The starting design was a nanobody of 118 residues, and it had no reliably predicted way of sitting on its target, an ABM domain-containing protein. All structures and binding outcomes described here were computed, and none was measured.

Target sequence: MEKTSVIRMWITNKKTREITAAMNESMVAFLSVAAENGCIGSTFAEDEERIIVYTMWSDEMTLENFRSSKEYQSHEGNIIQSFVAAGFEIPDDILFNSTATILFSN

Starting nanobody: EVQLLESGGGEVQPGGSLRLSCAASGFTISNYWMHWYRQAPGKQREWVSTILTSGGPVYAESVKGRFTISRDNAKNTLYLQMSSLRAEDTAVYYCARLSSDYGKIDVWGQGTLVTVKP

Computed backbone of the complex, before any changes:
């Protein structure tokens, strides 16, 4: 019933690698599906050291329902395989994989 | 109490096969990413394979095509089927659980030794 808006963070250590076409394709596909399942905002970004993904949700239950779905799990697998193919060491390169409560947003 | 217990290690000839088991207790393995790591003498521990919550496997390049990760959810047990073993596969093999929220291994097994004779 009541809403606790949340952000889901997925941040990886880029080291010397670059985002490949396969990584980009799998992530964009995942974020498109997240939008179909109640995600109200998302960002896929990088800096020199990290790859950074945020998804925003109006309530935690909607996020958790999506995260438990077969559709989420299938896309998660595709993303992880694309990262491994690019030379990422999973899980060692995962810096954050967590949910936080939104205290303020416009 | 959360525990992981590996078994199935032993001595094998090059080209041989072994199946490792990791019995989990105190949690349900299908709710976590589960991993195999290995550590050869004098080297750092290295990642070998992961099974995602979906059951999807992921492999390090050095073992892809030779090793198969799997699980039996009814027995709460993780497996690593190793084939075409080489001398460089000699190591203590560990199963591990990834914390769902922090991206870090929070449970390690005690390890099982695999020796591939040169």

Residues are numbered sequentially along each chain, not by an antibody scheme. Each mutant was made from, and compared with, the best design so far, called the incumbent.

## Mutant 1: L98->F/G103->N

These swaps enlarged two residues in the binder's CDR3 loop, neither of which had assignable contacts. Predicted binding stayed about the same, and the starting design remained the incumbent. The mutant also lacked a settled pose, so it revealed little about either position.

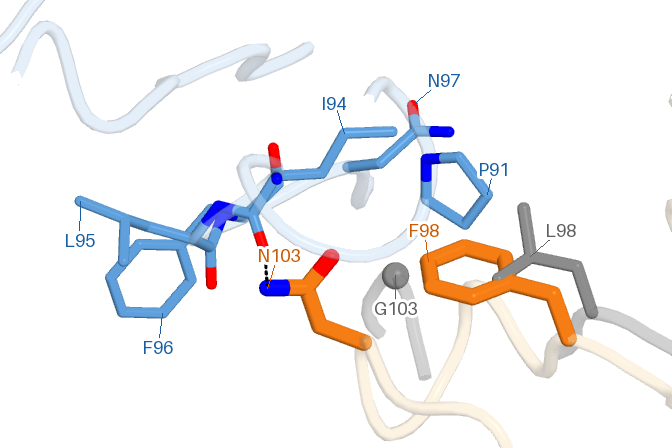
L98->F/G103->N near target P91, I94 and N97, with old side chains in gray, new ones in orange and target residues in blue. The close-ups each come from a single predicted structure, whose polar contacts are dashed; the description keeps to bonds found in a majority of the models.

## Mutant 2: G56->T

In CDR2, threonine replaced a glycine with no defined partners. The swap was expected to enhance affinity and was carried forward. T56 only grazed Q81 on a target helix, which hardly explains the gain, though replacing a flexible glycine may have steadied the loop.

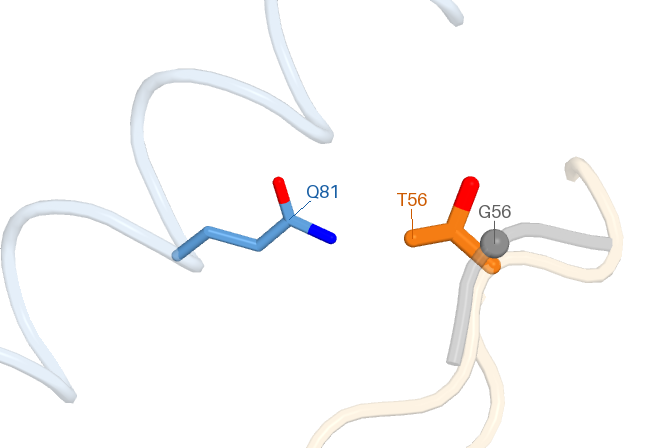
G56->T beside target Q81.

## Mutant 3: G103->Q

Binder G103, which brushed target I94 and N97, became glutamine. This was predicted to diminish binding, and glycine stayed. The mutant could not be placed with confidence, so no contacts account for the loss.

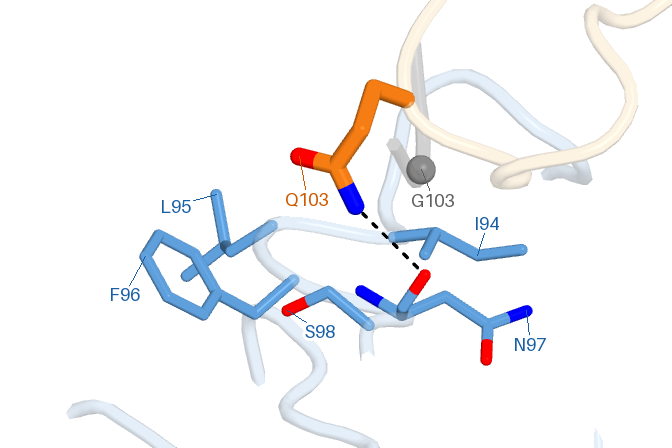
G103->Q with target residues I94 through S98.

## Mutant 4: L98->I

L98 in CDR3 rested against target P91 and was exchanged for its isomer, isoleucine. The expected effect was reduced affinity, so leucine was kept. I98 still lay against P91, leaving the result unexplained by contacts. Branching closer to the backbone may have suited the loop less well.

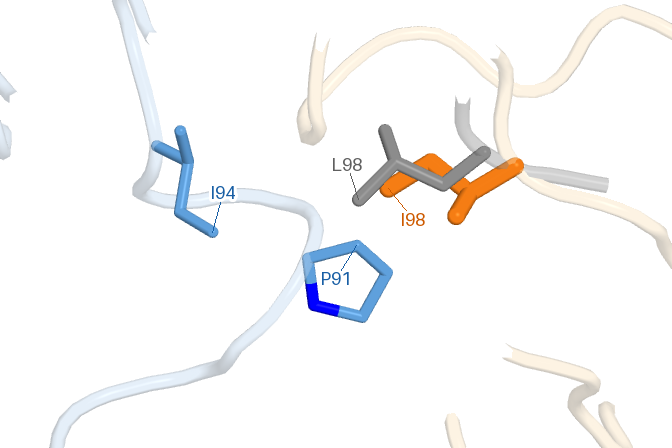
L98->I near target P91 and I94.

## Mutant 5: T53->R

T53 in CDR2 made only glancing contact with target Q73 and E76. Arginine there was predicted to boost binding, and this mutant became the incumbent.

R53 formed a salt bridge with E76, packed against Q73 and hydrogen-bonded to the backbone of target R67. Its reach and positive charge probably outweighed the cost of approaching R67's like charge. Nearby, binder T56 settled against target G77 and Q81, and binder V58 against Q81.

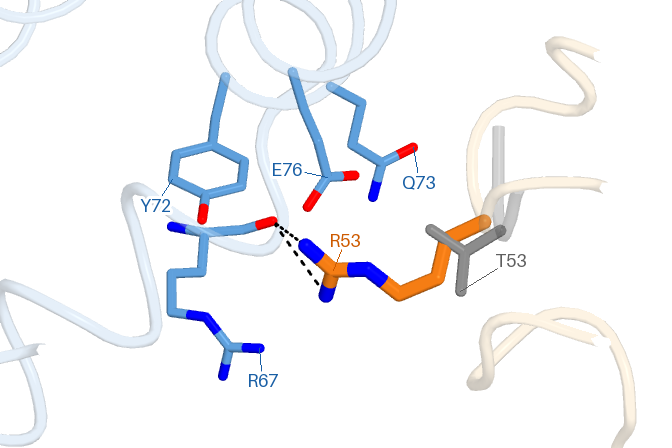
T53->R among target R67, Y72, Q73 and E76.

## Mutant 6: G103->Q

With R53 in place, glutamine was again substituted for binder G103, which still skimmed target I94 and N97. The swap was expected to reduce affinity and was dropped. Q103 did hydrogen-bond to the backbone of N97, so the contacts do not explain the loss. A new bond need not repay the cost of accommodating a larger side chain.

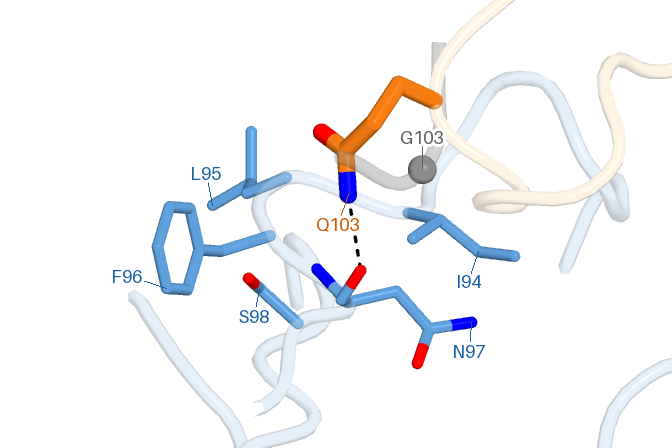
G103->Q alongside target I94, L95, F96, N97 and S98.

## Mutant 7: H35->G/Y102->H

H35 in CDR1 packed against target P91, while Y102 in CDR3 lightly touched target N97 and S98. Replacing them with glycine and histidine was predicted to boost binding greatly, and both swaps were kept.

G35 had no lasting target contact, and H102 only grazed E76, I94 and N97. Around them, however, the interface rearranged. Binder Y37 left target D92 and took over from binder W47 in hydrogen-bonding to the backbone of target I90, while binder T50 gained packing against I90. Removing bulk may have let this target loop seat better, but this mutant alone could not separate the two swaps.

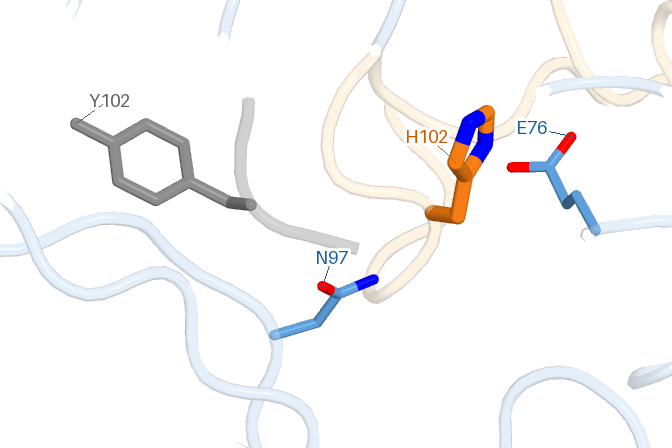
Y102->H near target E76 and N97, with the old binder laid onto the new pose.

## Mutant 8: V58->N

V58 in CDR2 nestled against I80, Q81 and V84 on the target helix. Asparagine was expected to reduce affinity sharply, and valine stayed. No dependable pose remained, plausibly because a polar amide was a poor match for this largely hydrophobic patch.

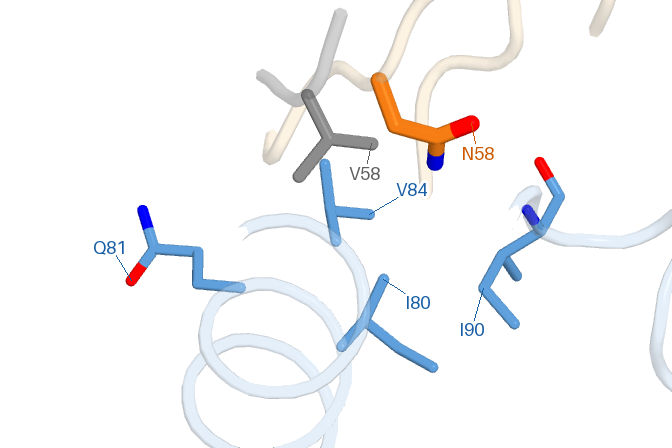
V58->N facing target I80, Q81, V84 and I90.

## Mutant 9: T50->W/L52->P

Both swaps fell in CDR2, where T50 lay against target I90 and L52 against target E76 and I80. Predicted binding was greatly diminished, and the pair was discarded. The binder no longer had a clear placement. Tryptophan may have crowded I90, or proline may have distorted the backbone and removed leucine's packing.

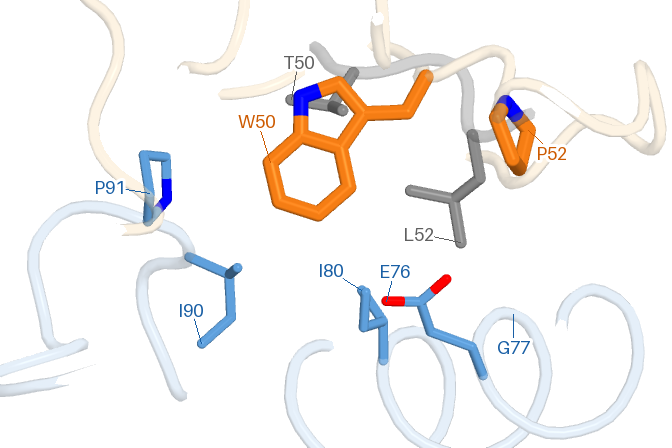
T50->W/L52->P with target E76, I80, I90 and P91.

## Mutant 10: W33->L/R53->Y

W33 in CDR1 spanned target E76, I80 and I90, while binder R53 engaged R67, Q73 and E76. Changing them to leucine and tyrosine was expected to reduce affinity severely, so the incumbent stood. The pose became uncertain. Losing the broad aromatic surface, the salt bridge or both could have been responsible.

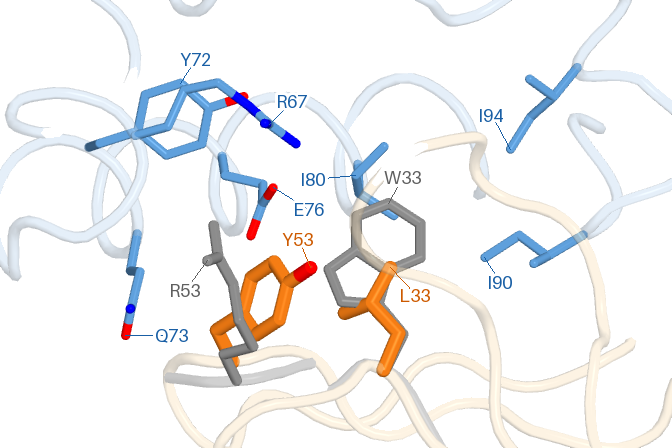
W33->L/R53->Y near target R67, Q73, E76, I80 and I90, with the mutant laid onto the earlier design's pose.

## Mutant 11: W33->F

Here binder W33, which covered target E76, I80 and I90, was changed alone. Phenylalanine was predicted to diminish binding and was not kept. F33 packed only against E76, and binder T56 lost its packing with target G77. The smaller ring apparently could not bridge the target's helix and loop as tryptophan had.

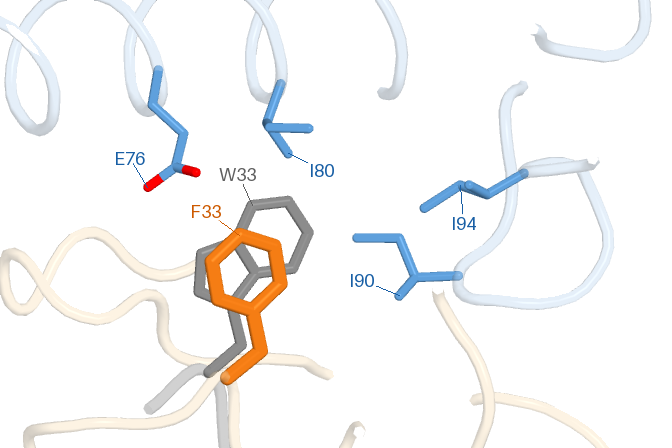
W33->F with target E76, I80, I90 and I94.

## Mutant 12: T50->L/H102->Y

Leucine replaced binder T50, which abutted target I90, and tyrosine returned in place of H102, which brushed target E76, I94 and N97. Expected affinity was much reduced, and neither swap was retained.

L50 still met I90, and Y102 made only faint contacts. Elsewhere, packing was lost between binder W47 and target E89, and between binder V58 and target I80. The larger leucine may have nudged the surfaces apart, although it was not tested alone.

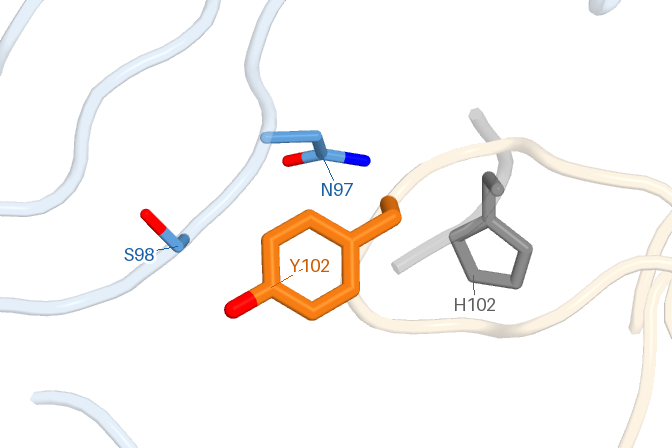
H102->Y beside target N97 and S98, with the old binder laid onto the new pose.

## Mutant 13: T50->F

This single swap put phenylalanine where binder T50 met target I90. It was predicted to diminish binding greatly, and threonine stayed. F50 reached both I90 and P91, but binder Y37 lost its hydrogen bond to the I90 backbone. Every mutant with a larger residue at position 50 had fared badly, suggesting a tight space in which extra bulk disturbed neighbouring contacts.

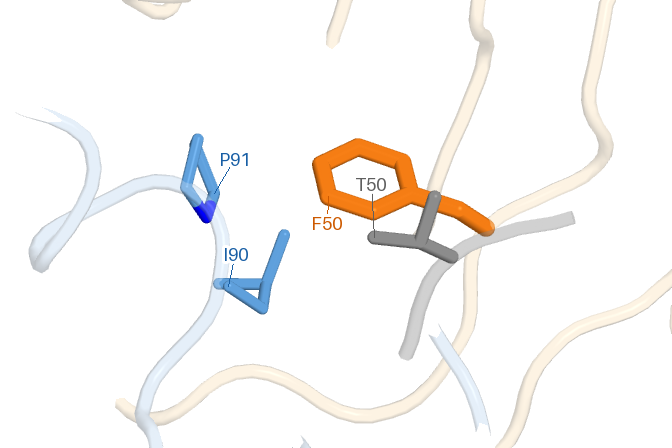
T50->F against target I90 and P91.

## Mutant 14: H102->Y

Binder H102, in light contact with target E76, I94 and N97, reverted to tyrosine on its own. Affinity was expected to be essentially unchanged, and the incumbent kept histidine. Y102 made a backbone-to-backbone hydrogen bond with N97, to no evident advantage.

This comparison clarified two earlier ones. With position 102 indifferent between these residues, H35->G was the likely source of the gain in mutant 7, and T50->L of the loss in mutant 12.

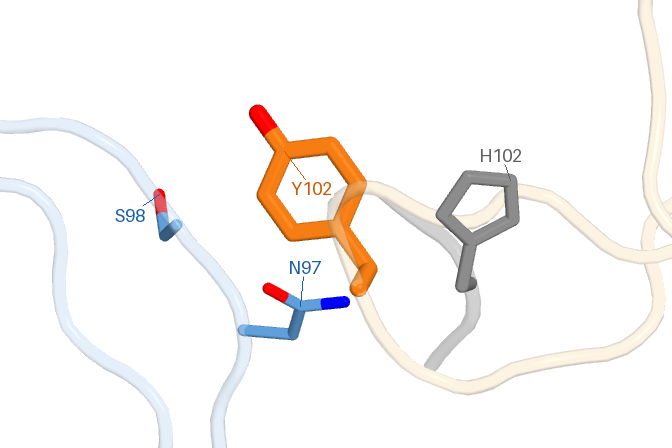
H102->Y near target N97 and S98, with the old binder superimposed on the new pose.

## Mutant 15: Y59->F/D101->K

Y59 in CDR2 grazed target V84, and D101 in CDR3 had a backbone hydrogen bond with target N97. Together, phenylalanine and lysine were predicted to diminish binding steeply, and both were dropped.

F59 still grazed V84, and binder W47 gained a bond to the target's I90 backbone. K101 lost the N97 bond and only skimmed target R8, N97 and S98. A positive charge near R8 may have been unfavorable, but an effect of the missing tyrosine hydroxyl could not be excluded.

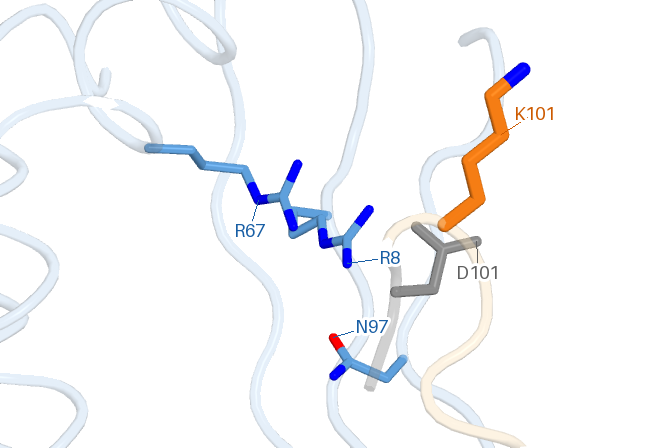
D101->K among target R8, R67 and N97.

## Mutant 16: T56->V/I105->V

Valine replaced both binder T56, which lay against target G77 and Q81, and I105 in CDR3, which lay against target P91. The pair was expected to reduce affinity substantially, leaving the incumbent in place.

V56 kept only Q81, and V105 made no stable contact. Binder Y37 moved from target I90 and P91 to a hydrogen bond with D92. Binder W47 and T50 bonded to the I90 backbone instead, and T50 lost its packing there. Shortening I105 may have unseated this target loop, though losing the T56 hydroxyl could also have mattered.

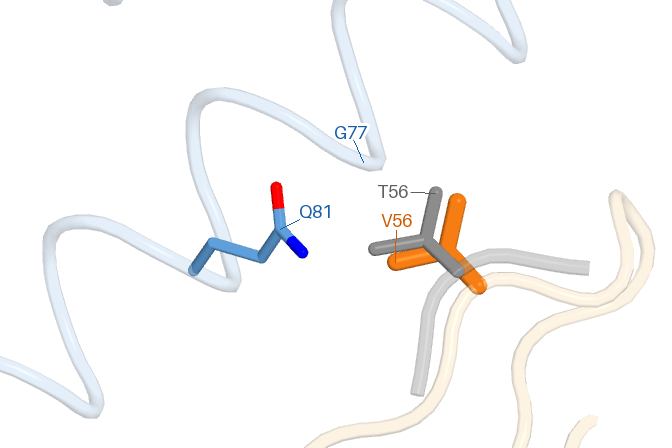
T56->V beside target G77 and Q81.

## Mutant 17: G103->Q

In the incumbent, G103 now lightly touched target P91 and I94. Swapping it for glutamine was predicted to boost binding, and the change was carried forward.

Q103 hydrogen-bonded to the backbone of target L95 and packed along F96 and N97, although binder R53 lost its packing with target Q73. The same swap had been unfavorable in mutants 3 and 6. The rearrangement that followed H35->G/Y102->H probably positioned the glutamine amide to engage this strand.

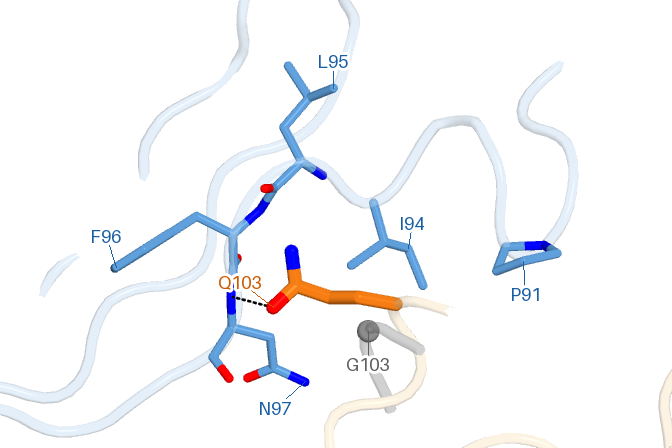
G103->Q with target P91, I94, L95, F96 and N97.

## Mutant 18: T56->A

Binder T56, resting on target G77 and Q81, was trimmed to alanine. Reduced affinity was expected, so threonine remained. A56 scarcely reached either partner. Since threonine had also outperformed glycine, its side chain probably supplied useful packing against the helix.

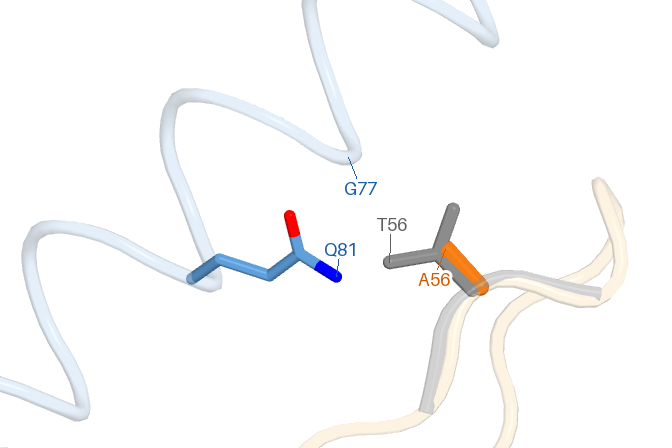
T56->A near target G77 and Q81.

## Mutant 19: D101->T

Threonine replaced binder D101, which had its backbone hydrogen bond with target N97. The swap was predicted to leave binding about level, and the incumbent was retained.

T101 made a backbone hydrogen bond with target R8 instead. Binder W33 and S100 gained hydrogen bonds with target E76 and R67 respectively, and binder R53 regained Q73, but binder Q103 let go of L95 and F96. These changes may have cancelled, and a negative charge at position 101 appeared dispensable.

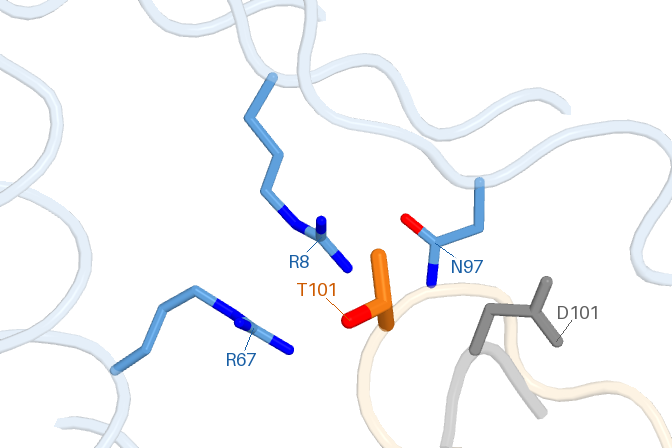
D101->T among target R8, R67 and N97.

## What the predictions favored

The best design overall was mutant 17, carrying H35->G/T53->R/G56->T/Y102->H/G103->Q. It had a confidently modelled interface and was predicted to bind far better than the start.

Final nanobody: EVQLLESGGGEVQPGGSLRLSCAASGFTISNYWMGWYRQAPGKQREWVSTILRSGTPVYAESVKGRFTISRDNAKNTLYLQMSSLRAEDTAVYYCARLSSDHQKIDVWGQGTLVTVKP

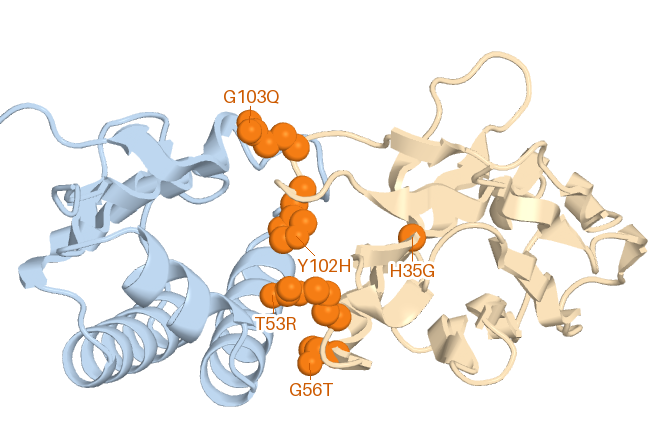
The whole final complex, with the target in pale blue, the binder in pale orange and side chains that differ from the start as orange spheres.

The predictions favored a binder that covered the target's helix, the loop around I90 and P91, and the strand beyond it. On the helix, this meant a broad tryptophan at binder position 33, threonine at 56 and hydrophobic valine at 58, supported by L52 and S54. Arginine was favored at 53, where it initially paired with target E76, although it was not among the final design's main contacts.

The target loop was held by binder W33, Y37, W47, T50, L98 and I105, and seemed to need the room left by glycine at 35 and a small residue at 50. Along the strand, glutamine at binder position 103 helped only after the swaps at 35 and 102. Position 101 accepted aspartate or threonine, and 102 histidine or tyrosine.

The predictions argued against bulk at 50, a polar amide at 58, isoleucine at 98 and smaller side chains at 33 or 56. Proline at 52, tyrosine at 53, phenylalanine at 59, lysine at 101 and valine at 56 or 105 were also suspect, though each was tried only alongside another swap.